Edits to a minibinder against a head decoration protein

The target is a head decoration protein from Bacillota: MPYVKAIEKFQRANFLASSKVQAFTYLVSDVGVTPDANGKKIVKAGTILPTNDATAVGILYTDVDVTNGPQPGSLIVEAYVLEARLHTAPEDAAKTALKEIKFR

The starting minibinder is: SDSDDDDDGEVSISELEKVLKDQKEQLKELIRELKENGEKMSKEKREWIKRLIKFLKKLIKETEEELRRRRAS

Modelled complex:
């Protein structure tokens, strides 16, 4: 399996349409993250990073808890994605920037 | 009980070192892909890989800065 990092552990992100995924290691920032009802700052799987605009580079593979500062995560840069299952709709500029992600 | 003081904390120095190692390996792989297969790629794919390289260099810088901060404290 060439894509060995966190992907093998488990949860397939519900928005992935196939197992063909390439991801990079990413230190997920806590900047701008709103605490949930439990006071935790969670960056949800499916978040477009760094920003949902023309600067987009990838989609976060798993939930990352950044309550106490930055934490490592996996950033998908190549995949087939079920757009309707993302928590936040990708902006058109983000979809254009994400050259190796196919939205269905 | 008091078992809950443990793990919602900061990323460890060991974990940051592993992140940095992974990022540097991923960067090397992208640079090699561009060098070995760049002429076989479309212009759009080459520009995309170059953008990923720039992005990974930025990520490496951020990880190194965080590691430096943690080692100094």
């Amino acid at each position: 399996m060439p894509y060995v990092k966190a992907i093998e552990k488990f949860q397939r992100a519900n928005f992935l349409a196939s197992s063909k995924v390439q991801a990079f290691t990413y230190l997920v920032s806590d900047v701008g993250v709103t605490p949930d009802a439990n006071g935790k700052k969670i960056v949800k799987a499916g978040t477009i990073l760094p920003t949902n605009d023309a600067t987009a580079v990838g989609i976060l593979y798993t939930d990352v808890d950044v309550t106490n500062g930055p934490q490592p995560g996996s950033l998908i840069v190549e995949a087939y994605v079920l757009e309707a299952r993302l928590h936040t709709a990708p902006e058109d500029a983000a979809k254009t920037a994400l050259k190796e992600i196919k939205f269905r | 009980s008091d078992s809950d003081d443990d793990d919602d904390g900061e990323v460890s120095i060991s974990e940051l070192e592993k992140v940095l190692k992974d990022q540097k390996e991923q960067l090397k792989e992208l640079i090699r892909e561009l060098k070995e297969n760049g002429e076989k790629m479309s212009k759009e794919k080459r520009e995309w890989i170059k953008r990923l390289i720039k992005f990974l260099k930025k990520l490496i810088k951020e990880t190194e800065e965080e590691l430096r901060r943690r080692r100094a404290s």

All structures here are computer models, and the binding outcomes drawn from them are predictions, not measurements.

1. Q: The starting design is the first template, the best design so far. Its F55 rests on target Y26, P50, V57 and L75, its L56 on target F24, and its E10 grazes target N68 and Q71. How does E10D/F55D/L56K affect complex formation? A: Complex formation is predicted to be strongly disfavoured. No reliable bound structure emerges, probably because charges are costly to bury against this hydrophobic patch.

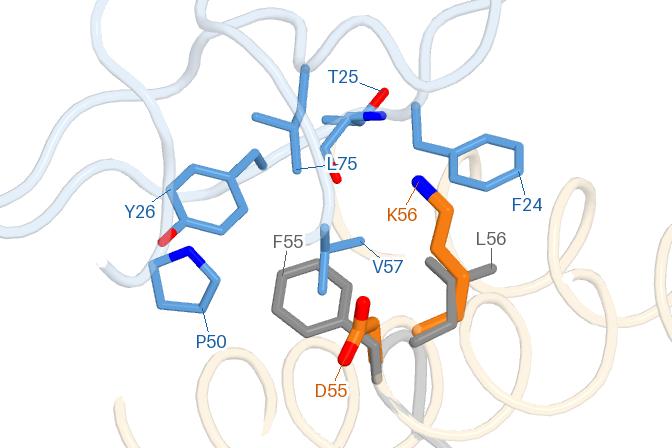
F55D/L56K is overlaid on the template's pose near target F24, Y26 and V57, with old side chains gray, new ones orange and target residues blue. Only one of the repeated predictions is pictured each time, with dashes for its possible hydrogen bonds; the text counts only contacts that most of the models share.

2. Q: Binder V11 lies against target P72, and binder R51 hydrogen-bonds to the backbone of target A56 and A97. True or false: the V11T/R51E mutant and the template bind about equally? A: False; predicted binding is far worse. The mutant cannot be placed with confidence. Glutamate may be repelled by backbone oxygens, and threonine may suit the proline less well.

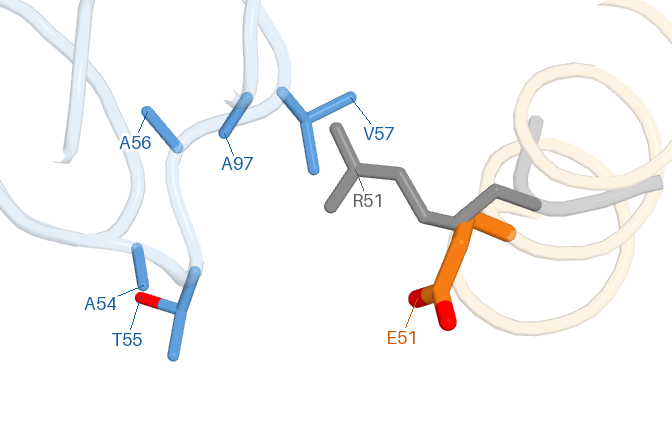
R51E is shown with target T55, A56 and A97.

3. Q: In the binder's second helix, L52 contacts target F24 and V77, while F55 covers the patch around target Y26 and V57. If L52V/F55A is introduced, is binding predicted to drop? A: Yes, steeply. The model finds no convincing complex. Both replacements are nonpolar but smaller, which suggests that this surface needs bulk as well as hydrophobicity.

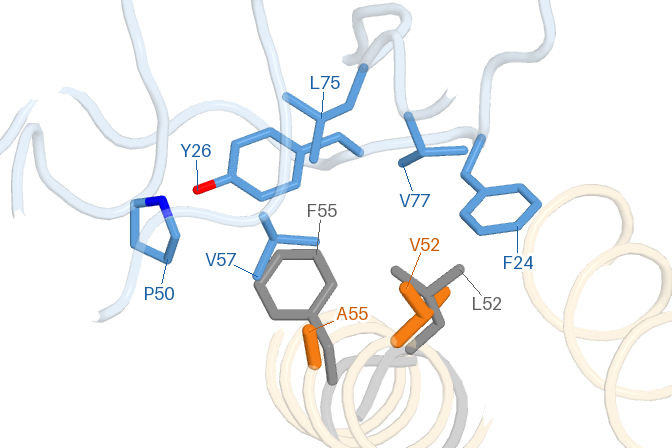
L52V/F55A is overlaid on the template's pose near target F24, Y26, V57 and V77.

4. Q: Binder W48 lies across target V57, L98, K99 and E100, and binder L56 meets target F24. Would W48Q/L56W mature affinity? A: No, it severely erodes predicted affinity. The bound arrangement becomes uncertain. Glutamine may not replace the broad tryptophan ring, and a large ring at position 56 may crowd target F24.

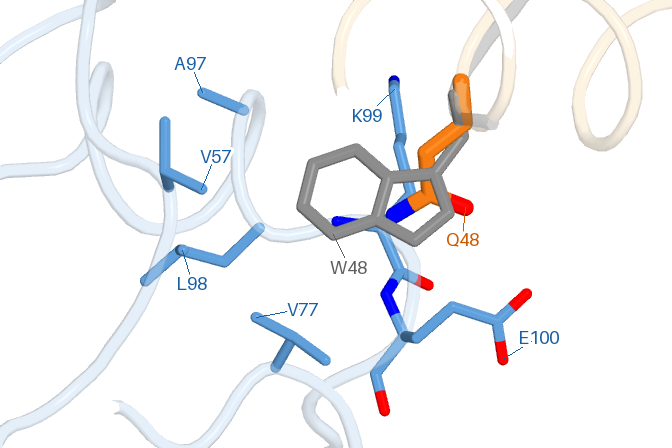
W48Q is overlaid on the template's pose near target V57, K99 and E100.

5. Q: Binder D22 touches target T25, while binder E66 leans on target L27 and binder T63 just reaches it. Which way does affinity move with D22W/T63F/E66Y? A: Downward, in the prediction. Binder F63 and Y66 both contact target L27, and the tyrosine adds target P70, but binder W22 only skims target T25. Binder L16 leaves target L27, and binder Q26 loses a hydrogen bond to target T25, so the added bulk may displace existing contacts.

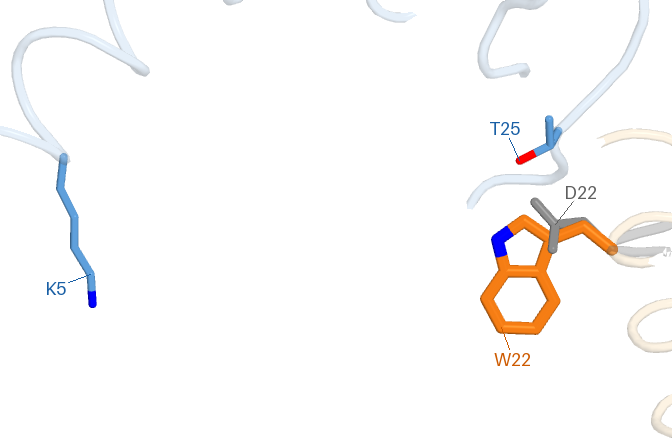
D22W is shown with target K5 and T25.

6. Q: Binder E29 has no lasting target contact, and binder E66 sits against target L27. Is the E29D/E66Y mutant likely to gain or lose affinity? A: A large gain is predicted, and it becomes the template. Binder Y66 spans target L27 and P70, and binder K45 now nestles against target E100. A ring plausibly suits leucine and proline better than a carboxylate does, although E29D may contribute and the same tyrosine does not rescue mutant 5.

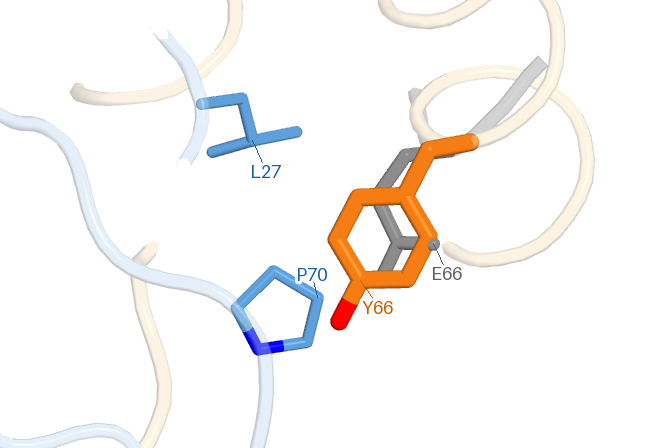
E66Y is shown with target L27 and P70.

7. Q: Binder L30 touches target F24, binder W48 spans target V57, K99 and E100, and binder F55 covers target Y26, P50, V57 and L75. What does L30W/W48I/F55W do to complex formation? A: It is predicted to be heavily disfavoured. Binder W30 adds target Q22, but I48 keeps only target E100 and W55 only target V57. Binder K45 also loses its salt bridge to target E100. Shape seems to matter, since hydrophobic replacements do not reproduce the packing.

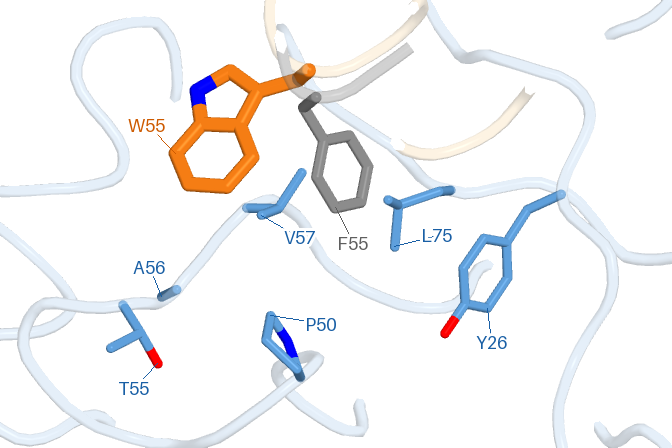
F55W is shown with target Y26, P50, V57 and L75.

8. Q: Binder D5 makes no stable contact, K45 pairs with target E100, and L56 meets target F24. True or false: D5L/K45R/L56M leaves binding about equal? A: False; this mutant is predicted to bind better and becomes the template. Binder R45 forms salt bridges with target E78 and E100, M56 stays on target F24, and L5 brushes target Q71. Arginine's broad charged group may help by linking the acids, though no edit is tested alone.

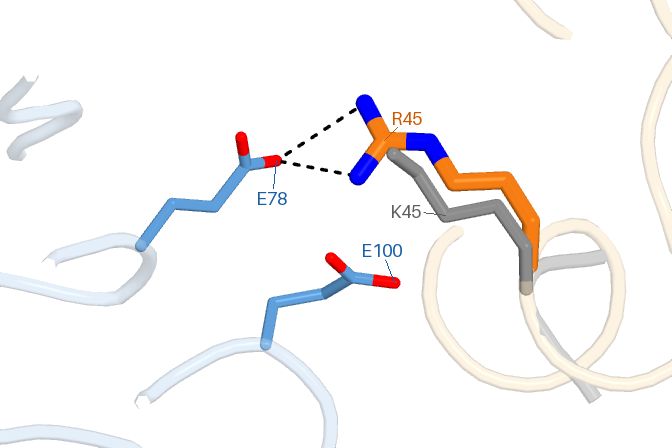
K45R is shown with target E78 and E100.

9. Q: Binder L5 brushes target Q71, R45 bridges target E78 and E100, and W48 covers target V57, K99 and E100. With L5D/R45K/W48H, is binding predicted to drop? A: Yes, it is predicted to drop. Binder D5 is out of contact, and K45 pairs only with target E78. Binder H48 hydrogen-bonds to target E78 but leaves target V57 and K99. The new bond apparently cannot offset the lost packing and salt bridge.

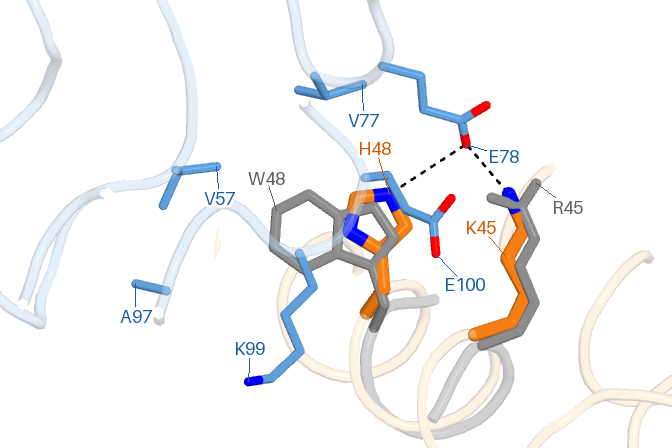
R45K/W48H is shown with target V57, E78, K99 and E100.

10. Q: Binder Q23 and Q26, in the first helix, hydrogen-bond to the backbone of target T25, a strand residue, and binder F55 occupies its hydrophobic patch. Would Q23H/Q26N/F55E count as affinity-maturing? A: No, computed affinity falls sharply. Binder H23 and N26 still touch the strand but lose the hydrogen bonds, and E55 retains only target V57. Charge in a nonpolar site is a likely cost, perhaps compounded by the missing bonds.

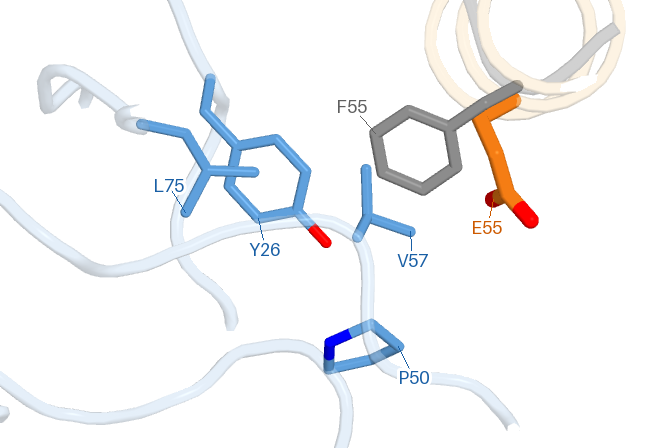
F55E is shown with target Y26, P50, V57 and L75.

11. Q: Binder D8 grazes target N68, V19 contacts target T25 and P72, and L30 meets target F24. Where does D8P/V19A/L30M take affinity? A: Almost nowhere in the model, so the template stays. Binder A19 keeps only target P72, and M30 holds target F24. Binder P8 touches target D65 and makes a backbone hydrogen bond to target N68. Gains in the loop may balance the smaller side chain at 19.

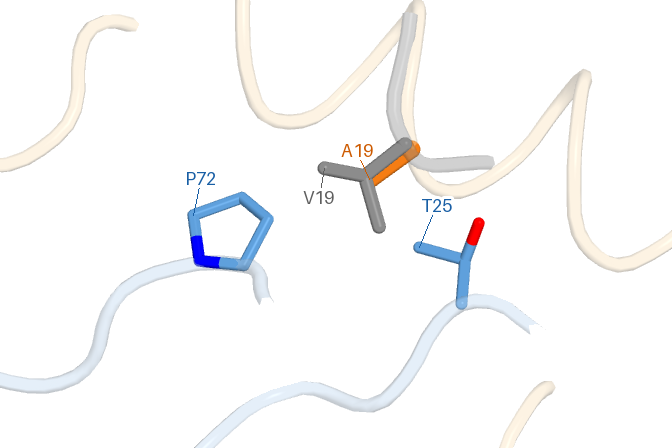
V19A is shown with target T25 and P72.

12. Q: Binder E10 skims target N68 and Q71, E15 rests on target P72, and Q26 touches target F24 while hydrogen-bonding to target T25. Is E10Q/E15W/Q26S likely to gain or lose affinity? A: Likely neither; predicted affinity holds, and the template is kept. Binder Q10 settles on target N68 and W15 on target P72, while S26 keeps only target F24. The hydrogen bonds of binder Q26 appear dispensable, or are compensated here.

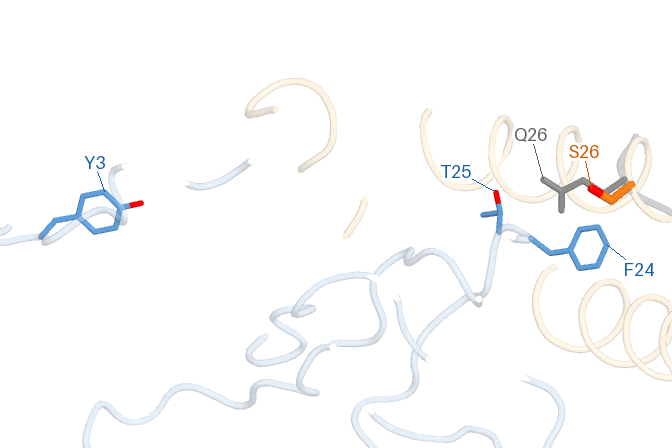
Q26S is shown with target Y3, F24 and T25.

13. Q: Binder Q26 bonds to target T25, L52 sits against target F24 and V77, and Y66 covers target L27 and P70. How does complex formation fare with Q26L/L52D/Y66W? A: It is predicted to be greatly disfavoured. There is no dependable complex to inspect. Burying aspartate between nonpolar side chains is a plausible cause, though the other edits may share the blame.

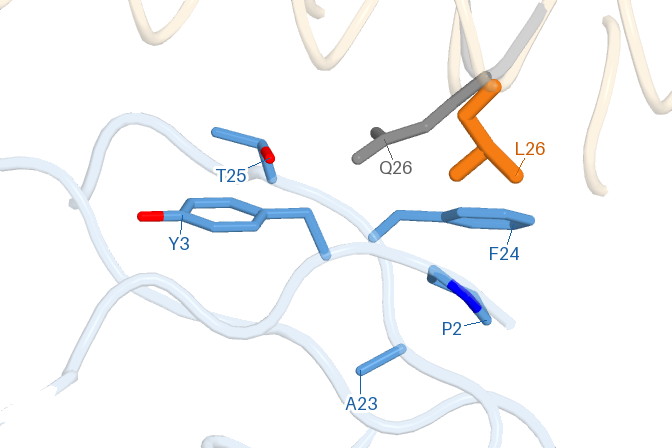
Q26L is overlaid on the template's pose near target Y3, F24 and T25.

14. Q: Binder D4 has no steady partner, V11 lightly touches target P70, Q71 and P72, and R51 hydrogen-bonds to the backbone of target T55, A56 and A97. True or false: D4Q/V11F/R51L binds about as well as the template? A: False; modelled binding is much worse. Binder L51 loses those bonds and merely grazes target V57. Binder F11 presses on target Q71 and P72, while binder E15 leaves that proline. Lost bonds, a crowded loop or both could be responsible.

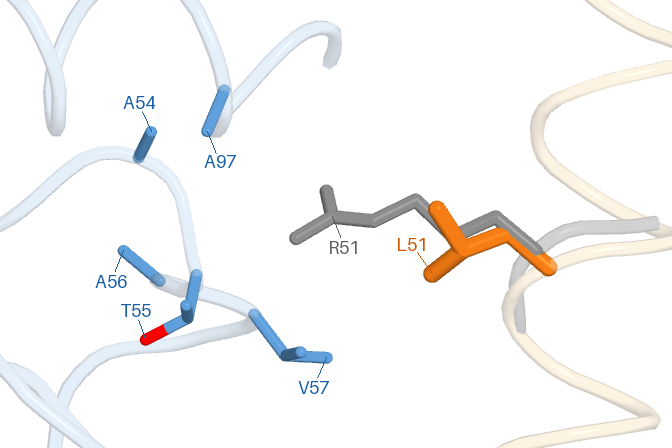
R51L is shown with target T55, A56, V57 and A97.

15. Q: Binder E10 grazes target N68 and Q71, R51 bonds to the target backbone, and Y66 lies on target L27 and P70. Assuming E10R/R51L/Y66F, is binding predicted to drop? A: No, it is predicted to stay about level, and the template remains. Binder R10 contacts target N68, F66 preserves the ring's contacts, and L51 has no steady partner. Losing R51 is evidently tolerable in this setting, so either V11F or D4Q hurts mutant 14, or the other edits compensate here.

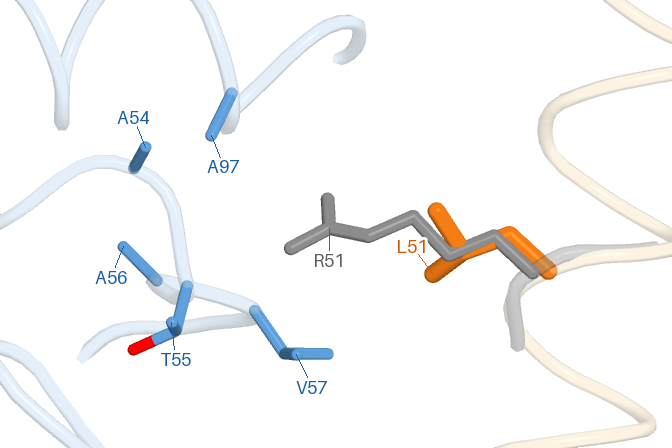
R51L is shown with target A54, T55, A56 and A97.

16. Q: Binder K18 makes no lasting contact, Q26 engages target F24 and T25, and W48 covers target V57, K99 and E100. Would K18I/Q26L/W48D mature affinity? A: No, it erodes predicted affinity badly. Binder D48 sits near the like charge of target E100, and binder R45 loses its bridge to target E78. Binder L26 touches target V4 and F24 without hydrogen-bonding. Repulsion and the missing ring probably matter most, since mutant 12 tolerates losing the bonds at 26.

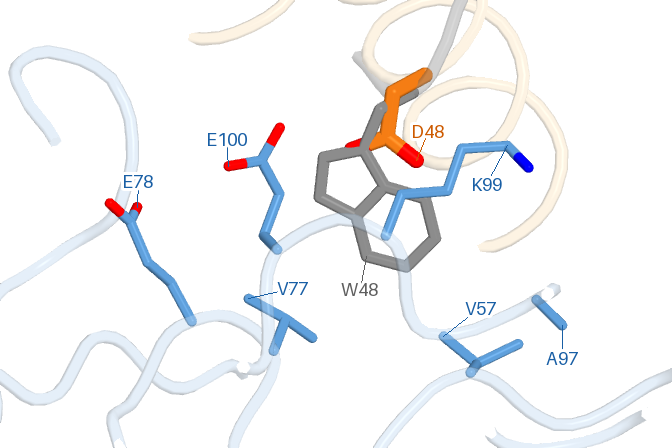
W48D is shown with target V57, E78, K99 and E100.

17. Q: Binder K18 is again free, with Q26 on target F24 and T25 and W48 on target V57, K99 and E100. Is K18L/Q26L/W48D likely to gain or lose affinity? A: A large loss is predicted. Binder L18 stays out of contact, L26 touches target F24, and D48 lies against target E100. The similar result with either residue at 18 points to the shared Q26L/W48D edits.

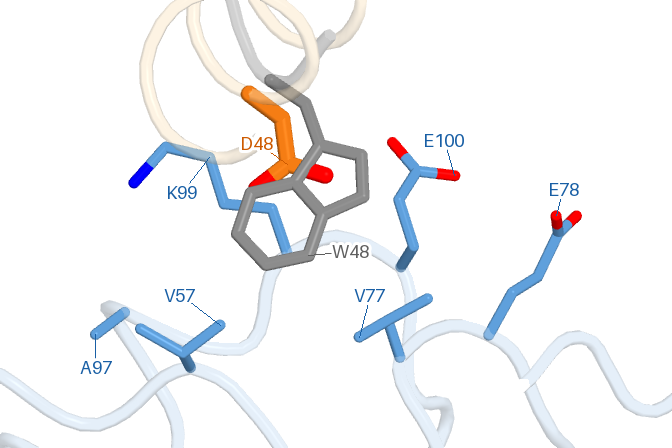
W48D is shown with target V57, V77, K99 and E100.

18. Q: Binder V11 skims target P70, Q71 and P72, and binder V19 rests on target T25 and P72. In which direction does V11I/V19T move affinity? A: Predicted affinity stays roughly put, and the template is unchanged. Binder I11 sits more firmly on target P72, while T19 loosens its contacts and binder E15 leaves that proline. These small shifts may cancel.

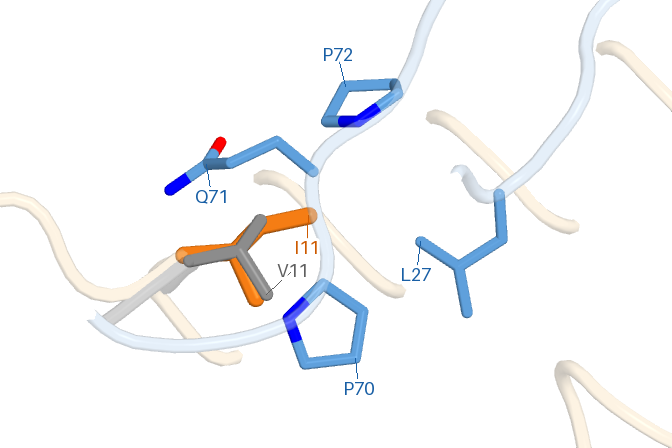
V11I is shown with target P70, Q71 and P72.

19. Q: Binder D22 and Q23 touch target T25, the glutamine also bonding to its backbone, and binder L30 meets target F24. What is the outlook for complex formation with D22R/Q23R/L30F? A: It is predicted to be strongly disfavoured. No trustworthy bound model results, so contacts cannot explain the loss. Adjacent arginines may fit poorly against the strand, or the phenylalanine may crowd target F24.

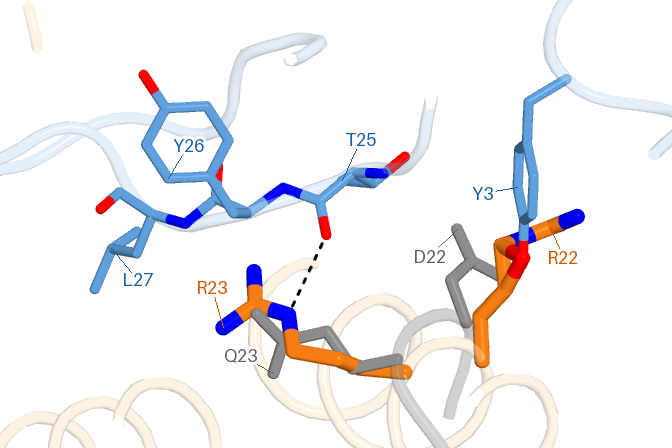
D22R/Q23R is shown with target Y3, T25, Y26 and L27.

The best design overall is mutant 8, which carries D5L/E29D/K45R/L56M/E66Y, has a confidently modelled interface and is predicted to bind far better than the start: SDSDLDDDGEVSISELEKVLKDQKEQLKDLIRELKENGEKMSKERREWIKRLIKFMKKLIKETEEYLRRRRAS

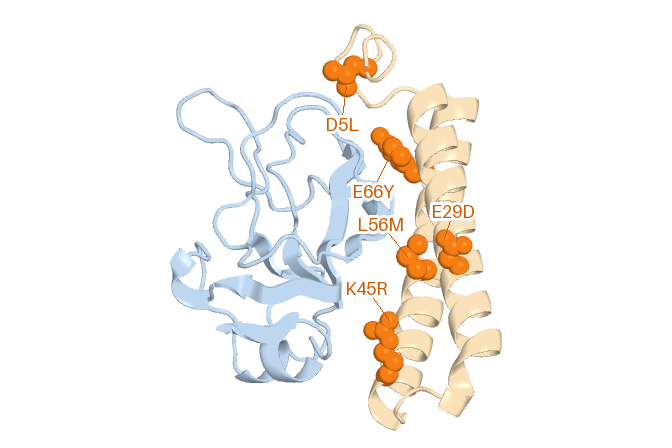
The final complex is shown with the target pale blue, the binder pale orange and side chains that differ from the start as orange spheres.

The predictions favour a binder whose second helix presents a well-fitted hydrophobic face: W48 on target V57, K99 and E100, L52 on target F24 and V77, F55 on target Y26, P50, V57 and L75, methionine or leucine at 56 on target F24, and L59 on target Y26. At the ends of this face, they favour arginine at 45 beside target E78 and E100, and tyrosine or phenylalanine at 66 over target L27 and P70. In the first helix, Q23 and Q26 hydrogen-bond to target T25, although serine can pass at 26, and leucine or methionine at 30 suits target F24.

The binder's opening loop and positions 15 and 19 look more forgiving, and R51 is replaceable in one setting only. The predictions argue against acids at binder positions 48, 51, 52 and 55, lysine at 56, smaller side chains at 48, 52 and 55, and larger rings at 30, 55 and 56. Because every mutant combines edits, each of these preferences remains an inference.